Student: The target is the cAMP receptor protein from Planctomycetaceae: MSTTDEKSETITITESQLAYCSMFASLTPSQRQEFLDLAEVETFTAGETILQEGHETRNLWIIFEGECEVLKSTGDDEQQRLASLEQGAVFGEMSFFNPAPHSATVKAVTDVTVLRMSRERYSELEISGLRPAHRIAYETAVVMADRLRKMDHWVSGLLADDVHPQKQEEWSEFRAKLYTHWEF

The starting nanobody is: QVQLVESGGSLVQPGGSLRLSCAASGRTFSIRAMGWFRQAPGKEREFVAAINFLFDLLNYADSAKGRFTLSRDNTKNTVYLQMNSLKPDDTAVYYCAAMTRPGRASRLKYYDYWGQGTQVTVSS

Computed backbone of the complex, before any changes:
């Protein structure tokens, strides 16, 4: 019978568990609970796409279990794996705060558990709980700044290996623009 | 190279309580989650409860929620399953398991280390 094939489980994330994520550590328990009341716990099976490159969905995701991969189209119907995302990783933030088509696909490698905040629900938090919304935006900016520094370090390392003087000069000029007036 | 030793299984009456423990040894730094699974005679091994070590994220099967409580002692790499309001349907061999690869702690296929099991019997 169909009831023997049903399997159910309940996954509950508490405000104290949310505090293990650095994005939420500086909030009070009440402020973390406000976020949780507006967010949803979701699961994906291995192989499912969570974010599709080129689509314009606006959600912020936090991985609590499992692994995802970031894939980028190469223009020949091929995809390149750019990164692995594991427990504690946040994704979707670029389009969440600044609407744009997703720059890459995020796909579940294993079964995953995520916490999802939609932009619409986040707007409710901005109205009712300005400090939690402000802190989350601040911590997201910290994450993005850290990623930018890592990218800078990685590119600088590549240019130092098998050095091409023209590429080093171009990178230095790009870095100057990046750090002085945010033009690309 | 993770070893798991369960203890605490016994015979109890319906409505009774038991506390199971599982001690991990070996390369315990690689453990991402520990969980309890159970297998009744003639049935497949099924999920009961698990804890993800990074977030202390607790997962419970619906059959365990409200009655069972999973906790751990980080200093001894030990997890505990407190089972209350036991029913005859809870009769099974209870297995401790450890997950050292990324995965979802409620899914049996992600567990790569298993204990030998401890028998829990609930009978009137």
């Amino acid at each position: 019978m169909s009831t023997t094939d049903e399997k159910s489980e309940t996954i509950t994330i508490t405000e104290s568990q949310l505090a293990y994520c650095s994005m939420f550590a500086s909030l009070t328990p009440s402020q973390r609970q406000e976020f949780l009341d507006l967010a949803e716990v979701e699961t994906f099976t291995a192989g499912e796409t969570i974010l599709q490159e080129g689509h314009e969905t606006r959600n912020l995701w936090i991985i609590f279990e499992g692994e995802c991969e970031v894939l980028k189209s190469t223009g020949d119907d091929e995809q390149q794996r750019l990164a692995s995302l594991e427990q504690g990783a946040v994704f979707g933030e670029m389009s969440f705060f600044n609407p744009a088509p997703h720059s890459a696909t995020v796909k579940a490698v294993t079964d995953v558990t995520v916490l999802r905040m939609s932009r619409e629900r986040y707007s409710e938090l901005e109205i009712s709980g300005l400090r939690p919304a402000h802190r989350i935006a601040y911590e997201t900016a910290v994450v993005m700044a850290d990623r930018l520094r890592k990218m800078d370090h990685w590119v600088s390392g590549l240019l130092a290996d098998d050095v091409h003087p023209q590429k080093q000069e171009e990178w230095s000029e790009f870095r100057a623009k990046l750090y002085t007036h945010w033009e690309f | 190279q993770v070893q798991l030793v369960e203890s605490g299984g016994s015979l109890v009456q319906p409505g009774g309580s038991l506390r199971l423990s599982c001690a991990a040894s070996g390369r315990t730094f690689s453990i991402r989650a520990m969980g309890w699974f159970r297998q009744a005679p003639g049935k497949e091994r099924e999920f009961v409860a698990a804890i993800n070590f990074l977030f202390d994220l607790l997962n419970y099967a619906d059959s365990a929620k409200g009655r069972f409580t999973l906790s751990r002692d980080n200093t001894k790499n030990t997890v505990y399953l407190q089972m209350n309001s036991l029913k005859p349907d809870d009769t099974a061999v209870y297995y401790c398991a450890a997950m050292t690869r990324p995965g979802r702690a409620s899914r049996l296929k992600y567990y790569d280390y298993w204990g030998q099991g401890t028998q829990v019997t609930v009978s009137s």

Tutor: Every structure and outcome here is a computer prediction, with nothing measured in a lab.

Student: Numbering each chain sequentially, the first step mutates the nanobody's asparagine 52 to tyrosine, proline 102 to arginine and arginine 104 to leucine. What happens?

Tutor: Asn52 hydrogen-bonds to the target's Gln87 and Phe64 backbone, Pro102 touches its Glu67, and Arg104 forms a salt bridge with its Glu9. The variant ranks far lower, with no reliable pose. No single mutation can be blamed, and the starting design remains our template.

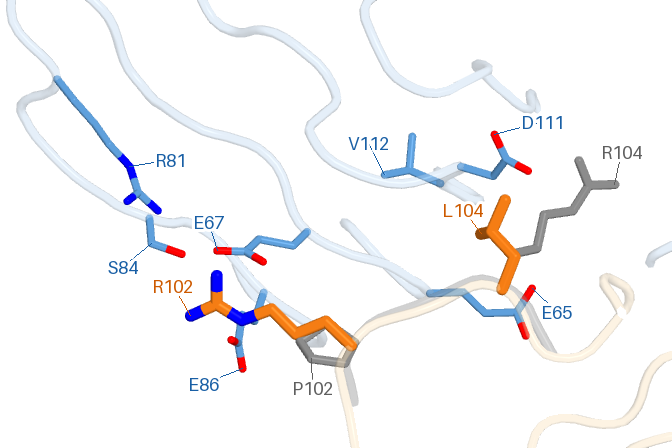
Arginine 104 to leucine and proline 102 to arginine, overlaid on the earlier pose near Glu65, Glu67 and Asp111, with old side chains gray, new ones orange and target residues blue. Throughout, dashed lines are the polar contacts of just the one model drawn; the text follows the consensus of the predictions, so the two can differ.

Student: What about leucine 57 to isoleucine, in CDR2?

Tutor: Leu57 rests against the target's Ile13, Phe64 and Glu65. Predicted binding is reduced, and placement becomes uncertain. Branching nearer the backbone may fit poorly here.

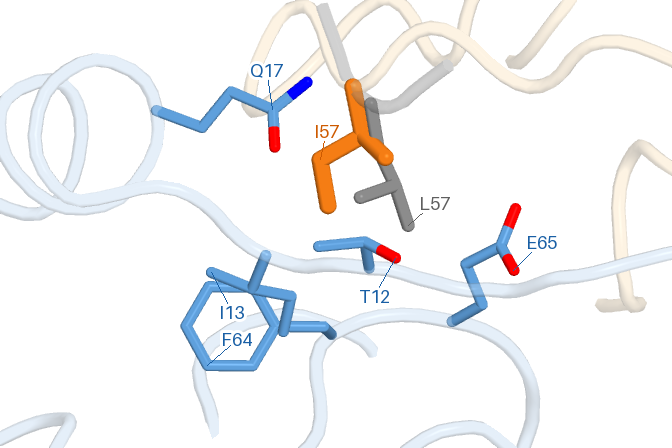
Leucine 57 to isoleucine, near target Ile13, Phe64 and Glu65.

Student: And arginine 32 to glycine, in CDR1?

Tutor: Arg32 pairs with the target's Glu86. Glycine underperforms in silico and docks unreliably, perhaps because a positive charge suits this acidic neighbor.

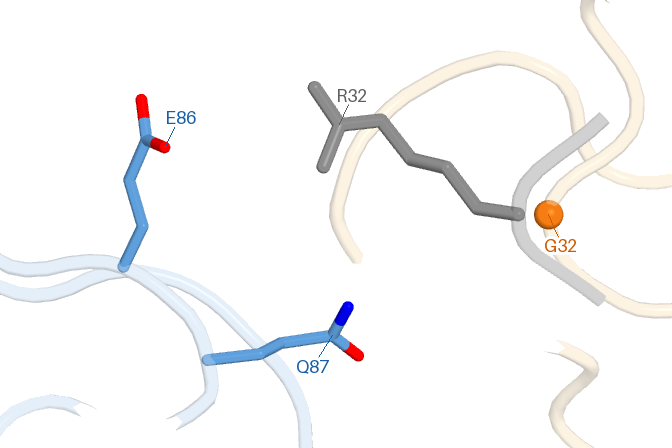
Arginine 32 to glycine, near target Glu86 and Gln87.

Student: Next come leucine 58 to glutamine, arginine 104 to serine and alanine 105 to phenylalanine.

Tutor: Leu58 grazes the target's Thr12 and Gln17, Arg104 pairs with Glu9, and Ala105's backbone bonds to Glu65. Predicted binding is greatly reduced, with no settled pose. Lost charge or added bulk could be responsible.

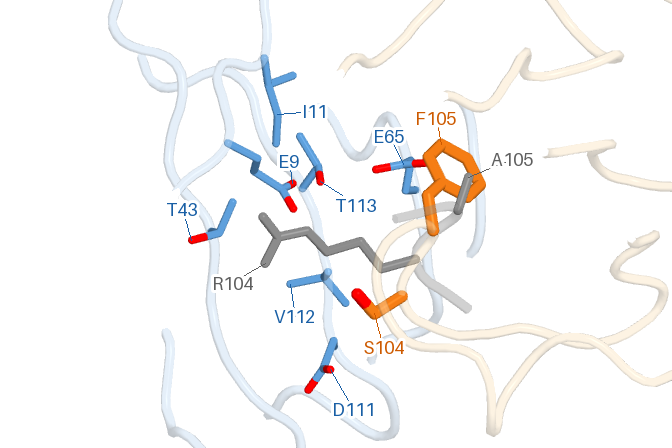
Arginine 104 to serine and alanine 105 to phenylalanine, overlaid on the earlier pose near target Glu9, Glu65 and Asp111.

Student: How about leucine 58 to asparagine, glycine 103 to lysine and alanine 105 to aspartate?

Tutor: Leu58 is peripheral, while the backbones of Gly103 and Ala105 bond to the target's Gly66 and Glu65, respectively. This combination ranks far lower and cannot be placed reliably. Aspartate might repel Glu65, though its effect isn't isolated.

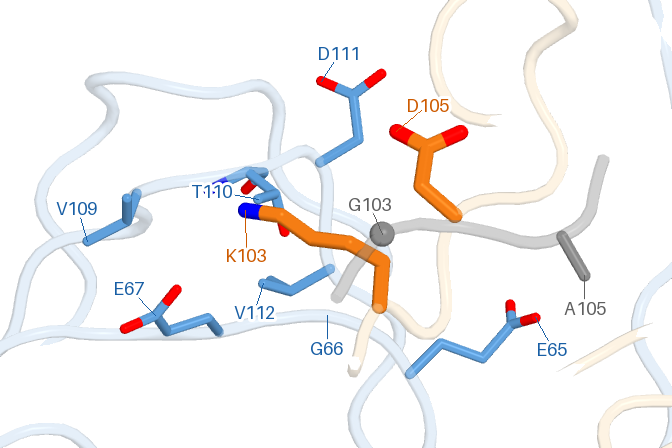
Glycine 103 to lysine and alanine 105 to aspartate, overlaid on the earlier pose near target Glu65 and Gly66.

Student: What does tyrosine 110 to arginine do, in CDR3?

Tutor: Tyr110 lies against the target's Thr110 and Asp111, bonding to the latter's backbone. Arginine underperforms badly in silico, leaving the pose unresolved. A complementary charge apparently cannot replace the ring and hydroxyl.

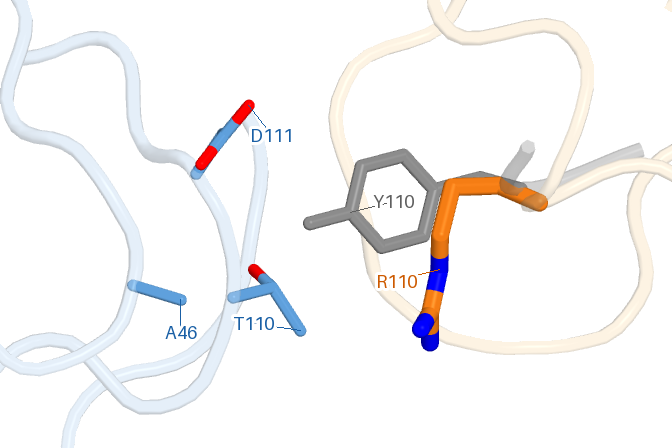
Tyrosine 110 to arginine, near target Thr110 and Asp111.

Student: And glycine 103 to threonine?

Tutor: Gly103 meets the target's Gly66 backbone to backbone. Predicted binding is sharply reduced, with no dependable pose. The loop may need glycine's small size or unusual backbone angles.

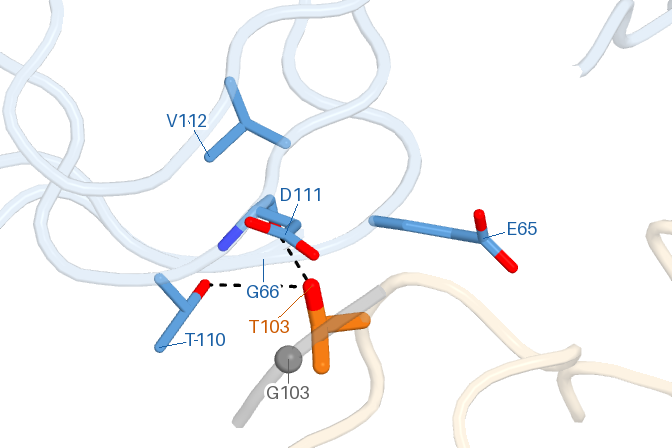
Glycine 103 to threonine, near target Glu65 and Gly66.

Student: Suppose we mutate arginine 32 to lysine.

Tutor: That replaces the partner of the target's Glu86. It ranks higher and becomes the template. Lys32 keeps the charge but holds no steady contact in this model, so the contacts don't explain the gain.

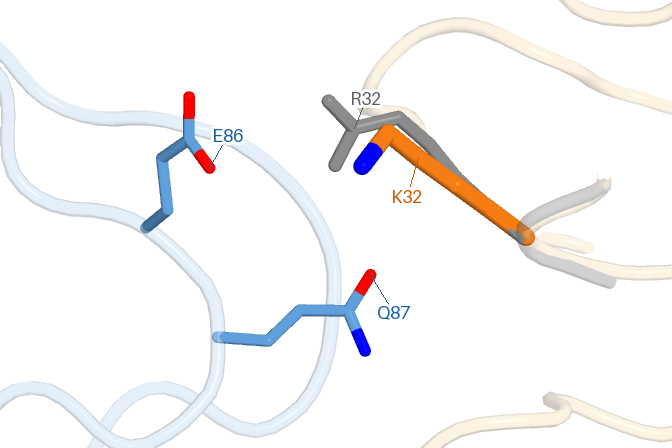
Arginine 32 to lysine, near target Glu86 and Gln87.

Student: What about leucine 54 to phenylalanine?

Tutor: Leu54 leans on the target's Gln87. Predicted binding is improved, and Phe54 joins the template. It still touches Gln87, while Arg104 gains a hydrogen bond to the target's Thr113. The flat ring may cover this surface better.

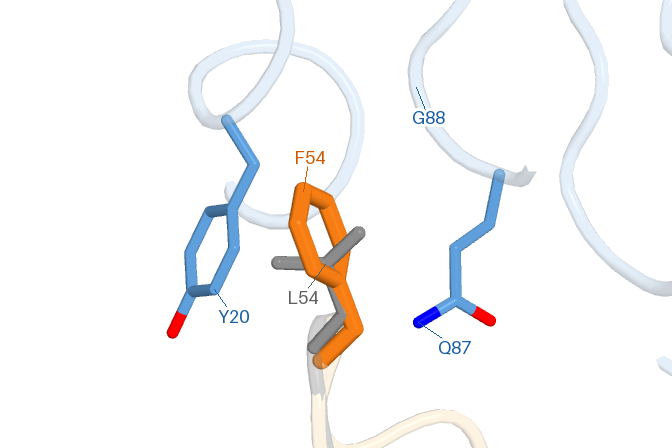
Leucine 54 to phenylalanine, near target Tyr20, Gln87 and Gly88.

Student: And asparagine 59 to tyrosine?

Tutor: Asn59 touches the target's Ile11 and hydrogen-bonds to Glu65. Tyrosine underperforms in silico, so Asn59 stays. The new residue keeps both partners, but Leu57 loses the target's Glu65 and Arg104 loses Val112 and Thr113. The ring may unsettle its neighbors.

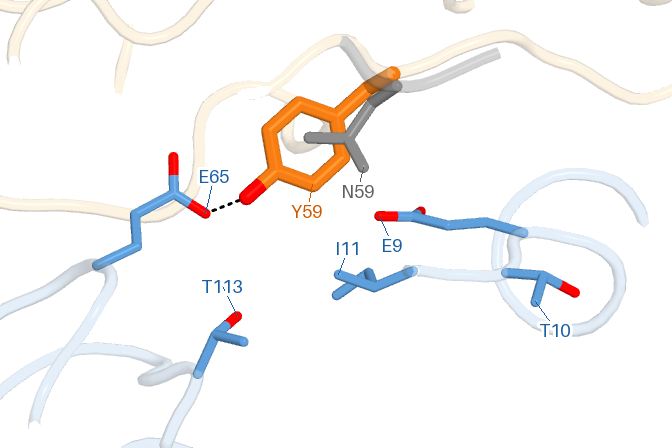
Asparagine 59 to tyrosine, near target Ile11, Glu65 and Thr113.

Student: Now take phenylalanine 54 to tryptophan, leucine 57 to aspartate and asparagine 59 to serine.

Tutor: Phe54 touches the target's Gln87, while Leu57 and Asn59 both meet Ile11 and Glu65. The variant ranks far lower, without a trustworthy pose. Aspartate between a hydrophobic residue and an acid is one plausible cause.

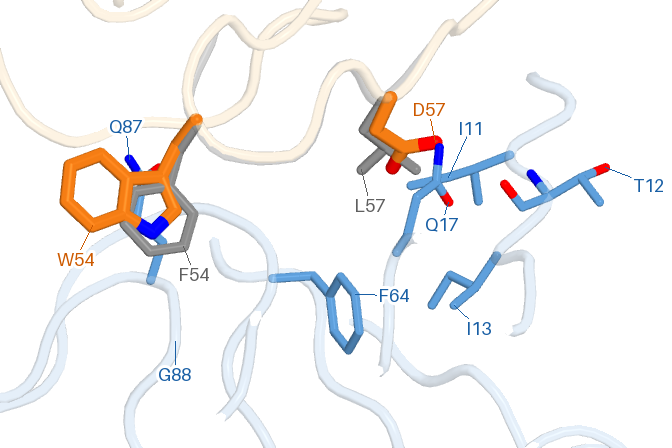
Phenylalanine 54 to tryptophan and leucine 57 to aspartate, overlaid on the earlier pose near target Ile11, Phe64 and Gln87.

Student: What of phenylalanine 55 to isoleucine, aspartate 56 to tyrosine and leucine 108 to glutamate?

Tutor: Phe55 spans the target's Gln17, Tyr20, Cys21, Phe64 and Gln87. Asp56's backbone bonds to Gln17, and Leu108 has no lasting contact. Predicted binding is essentially unchanged, so the template stands. Ile55 covers less, but Phe54 reaches the target's Cys21 and Phe64, and Tyr56 keeps the backbone bond while touching Tyr20. Gains and losses may cancel.

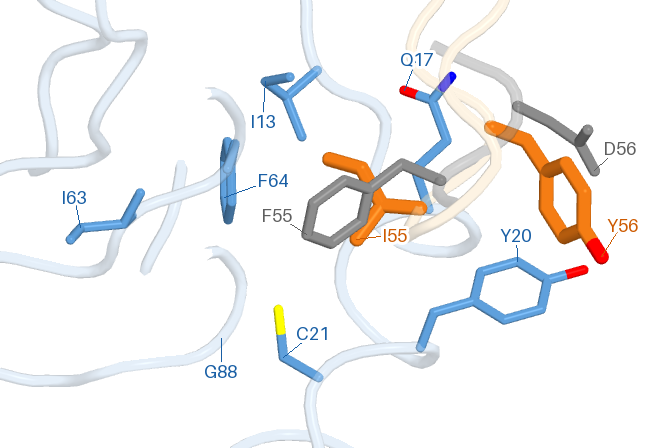
Phenylalanine 55 to isoleucine and aspartate 56 to tyrosine, near target Gln17, Tyr20 and Phe64.

Student: How does tyrosine 110 to leucine fare?

Tutor: In this template, Tyr110 bonds to both the backbone and side chain of the target's Asp111. Leucine ranks far lower, and its docking is uncertain. Hydrophobic bulk alone seems insufficient.

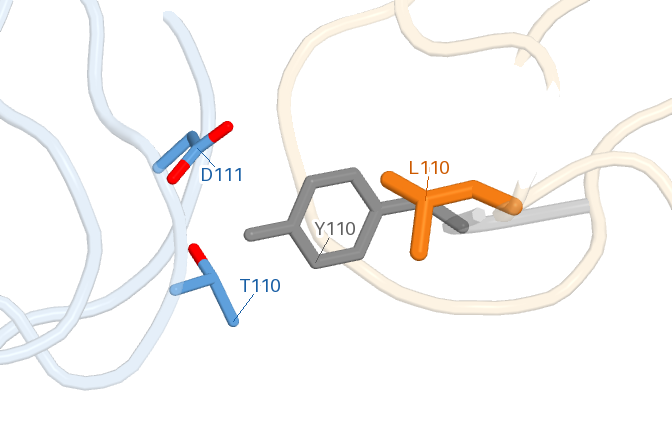
Tyrosine 110 to leucine, near target Thr110 and Asp111.

Student: And phenylalanine 55 to aspartate, leucine 57 to threonine and arginine 104 to glutamine?

Tutor: Phe55 covers the patch around the target's Phe64, Leu57 touches Ile11, and Arg104 pairs with Glu9 and Glu65. Predicted binding is greatly reduced, and no clear pose emerges. Losing hydrophobic cover, positive charge or both could account for it.

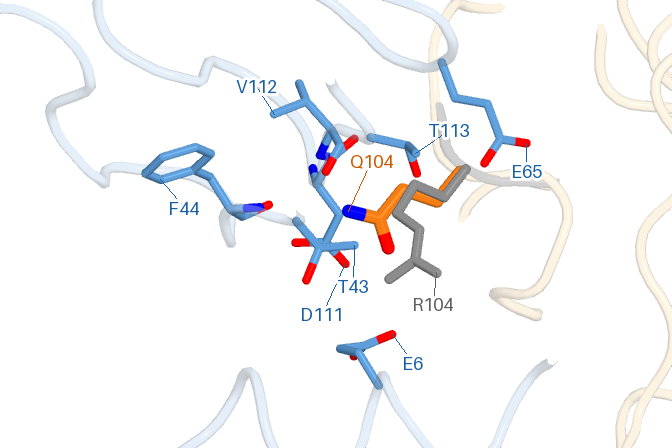
Arginine 104 to glutamine, overlaid on the earlier pose near target Thr43, Glu65 and Asp111.

Student: What about tyrosine 110 to asparagine?

Tutor: Tyr110 holds the target's Thr110 and Asp111. Asparagine underperforms heavily in silico. It makes no stable contact, and Lys32 loses a salt bridge that the template now shows with the target's Glu86. Taken with arginine and leucine, this suggests the site needs both tyrosine's ring and its hydroxyl.

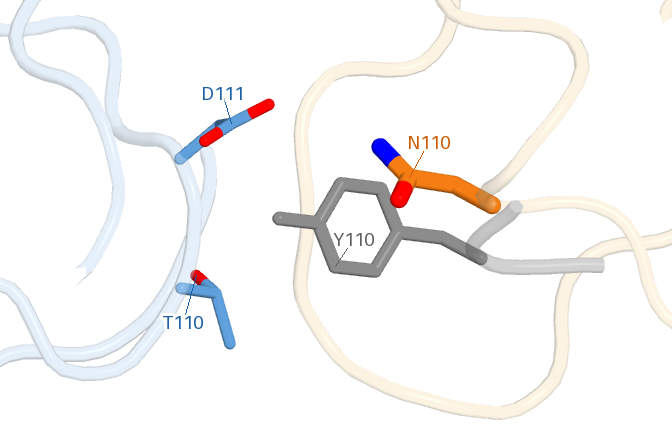
Tyrosine 110 to asparagine, near target Thr110 and Asp111.

Student: Suppose we combine phenylalanine 55 to isoleucine, asparagine 59 to tyrosine and leucine 108 to glutamate.

Tutor: Phe55 sits on the target's Phe64 patch, Asn59 meets Ile11 and Glu65, and Leu108 has no regular partner. The combination outperforms the template in silico and replaces it. Ile55 touches the target's Gln17 and Phe64, and Phe54 also reaches Phe64. Tyr59 adds contact with Glu9 and a hydrogen bond to Thr113, while Glu108 makes no steady contact. Since Tyr59 alone ranks lower, its value seems to depend on the accompanying mutations.

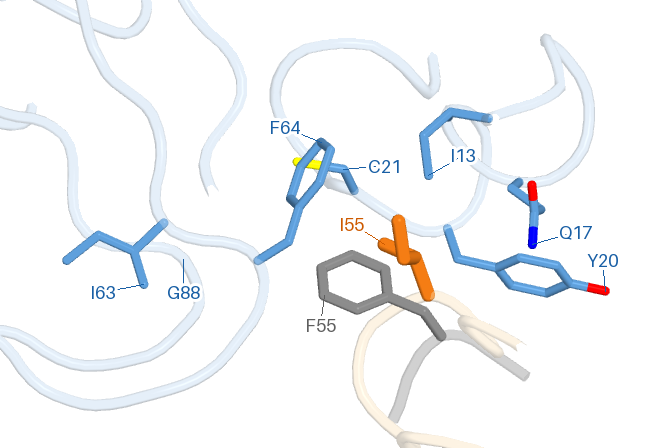
Phenylalanine 55 to isoleucine, near target Gln17, Tyr20 and Phe64.

Student: And phenylalanine 29 to serine, in CDR1?

Tutor: Phe29 has no persistent target contact. Predicted binding is about the same, so the template is kept. Ser29 is likewise unengaged, which probably explains the tolerance.

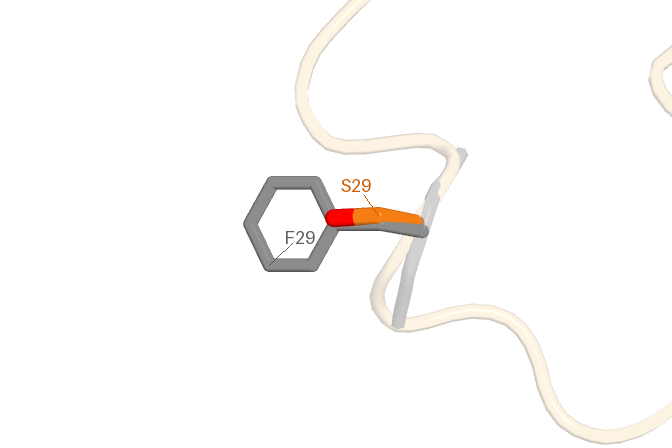
Phenylalanine 29 to serine, with no target residue close enough to draw.

Student: What happens with isoleucine 55 to phenylalanine?

Tutor: Ile55 rests on the target's Gln17 and Phe64. The reversal ranks far lower. Phe55 touches more of the target, including Tyr20, Cys21 and Gln87, but Phe54 loses the target's Phe64 and Tyr59 loses Glu9. In this background the two adjacent rings probably compete for room, so isoleucine stays.

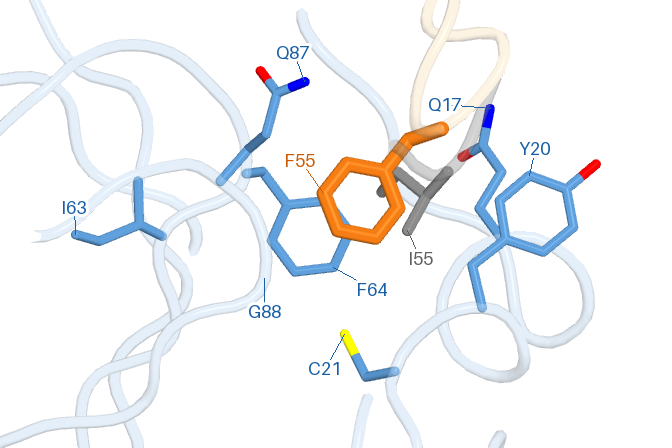
Isoleucine 55 to phenylalanine, near target Tyr20, Cys21 and Phe64.

Student: Which design is best overall?

Tutor: The one carrying Lys32, Phe54, Ile55, Tyr59 and Glu108. It ranks far higher than the start, though its predicted interface is only moderately confident.

Its sequence is: QVQLVESGGSLVQPGGSLRLSCAASGRTFSIKAMGWFRQAPGKEREFVAAINFFIDLLYYADSAKGRFTLSRDNTKNTVYLQMNSLKPDDTAVYYCAAMTRPGRASREKYYDYWGQGTQVTVSS

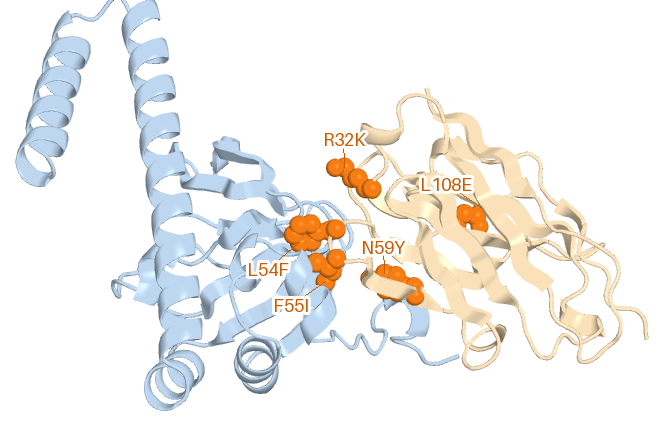
The final complex, with the target pale blue, the binder pale orange and side chains that differ from the start as orange spheres.

Student: So what does this target want from a binder?

Tutor: In CDR2, the predictions favor aromatic Phe54 beside the smaller, hydrophobic Ile55, sharing the target's Phe64 patch. In that setting Tyr59 bonds to the target's Glu65 and Thr113, and Leu57 covers Ile11.

They also favor positive side chains facing the target's acids: Lys32 at Glu86, Arg104 at Glu65 and Arg107 at Asp111, although Arg104 is never mutated alone and Arg107 is untested. CDR3 appears to need tiny Gly103 and the ring and hydroxyl of Tyr110.

The predictions argue against replacing those two, against glycine at 32 or isoleucine at 57, and against pairing Phe55 with Phe54 and Tyr59. How well neighboring side chains fit together seems to matter more than how much any one of them touches.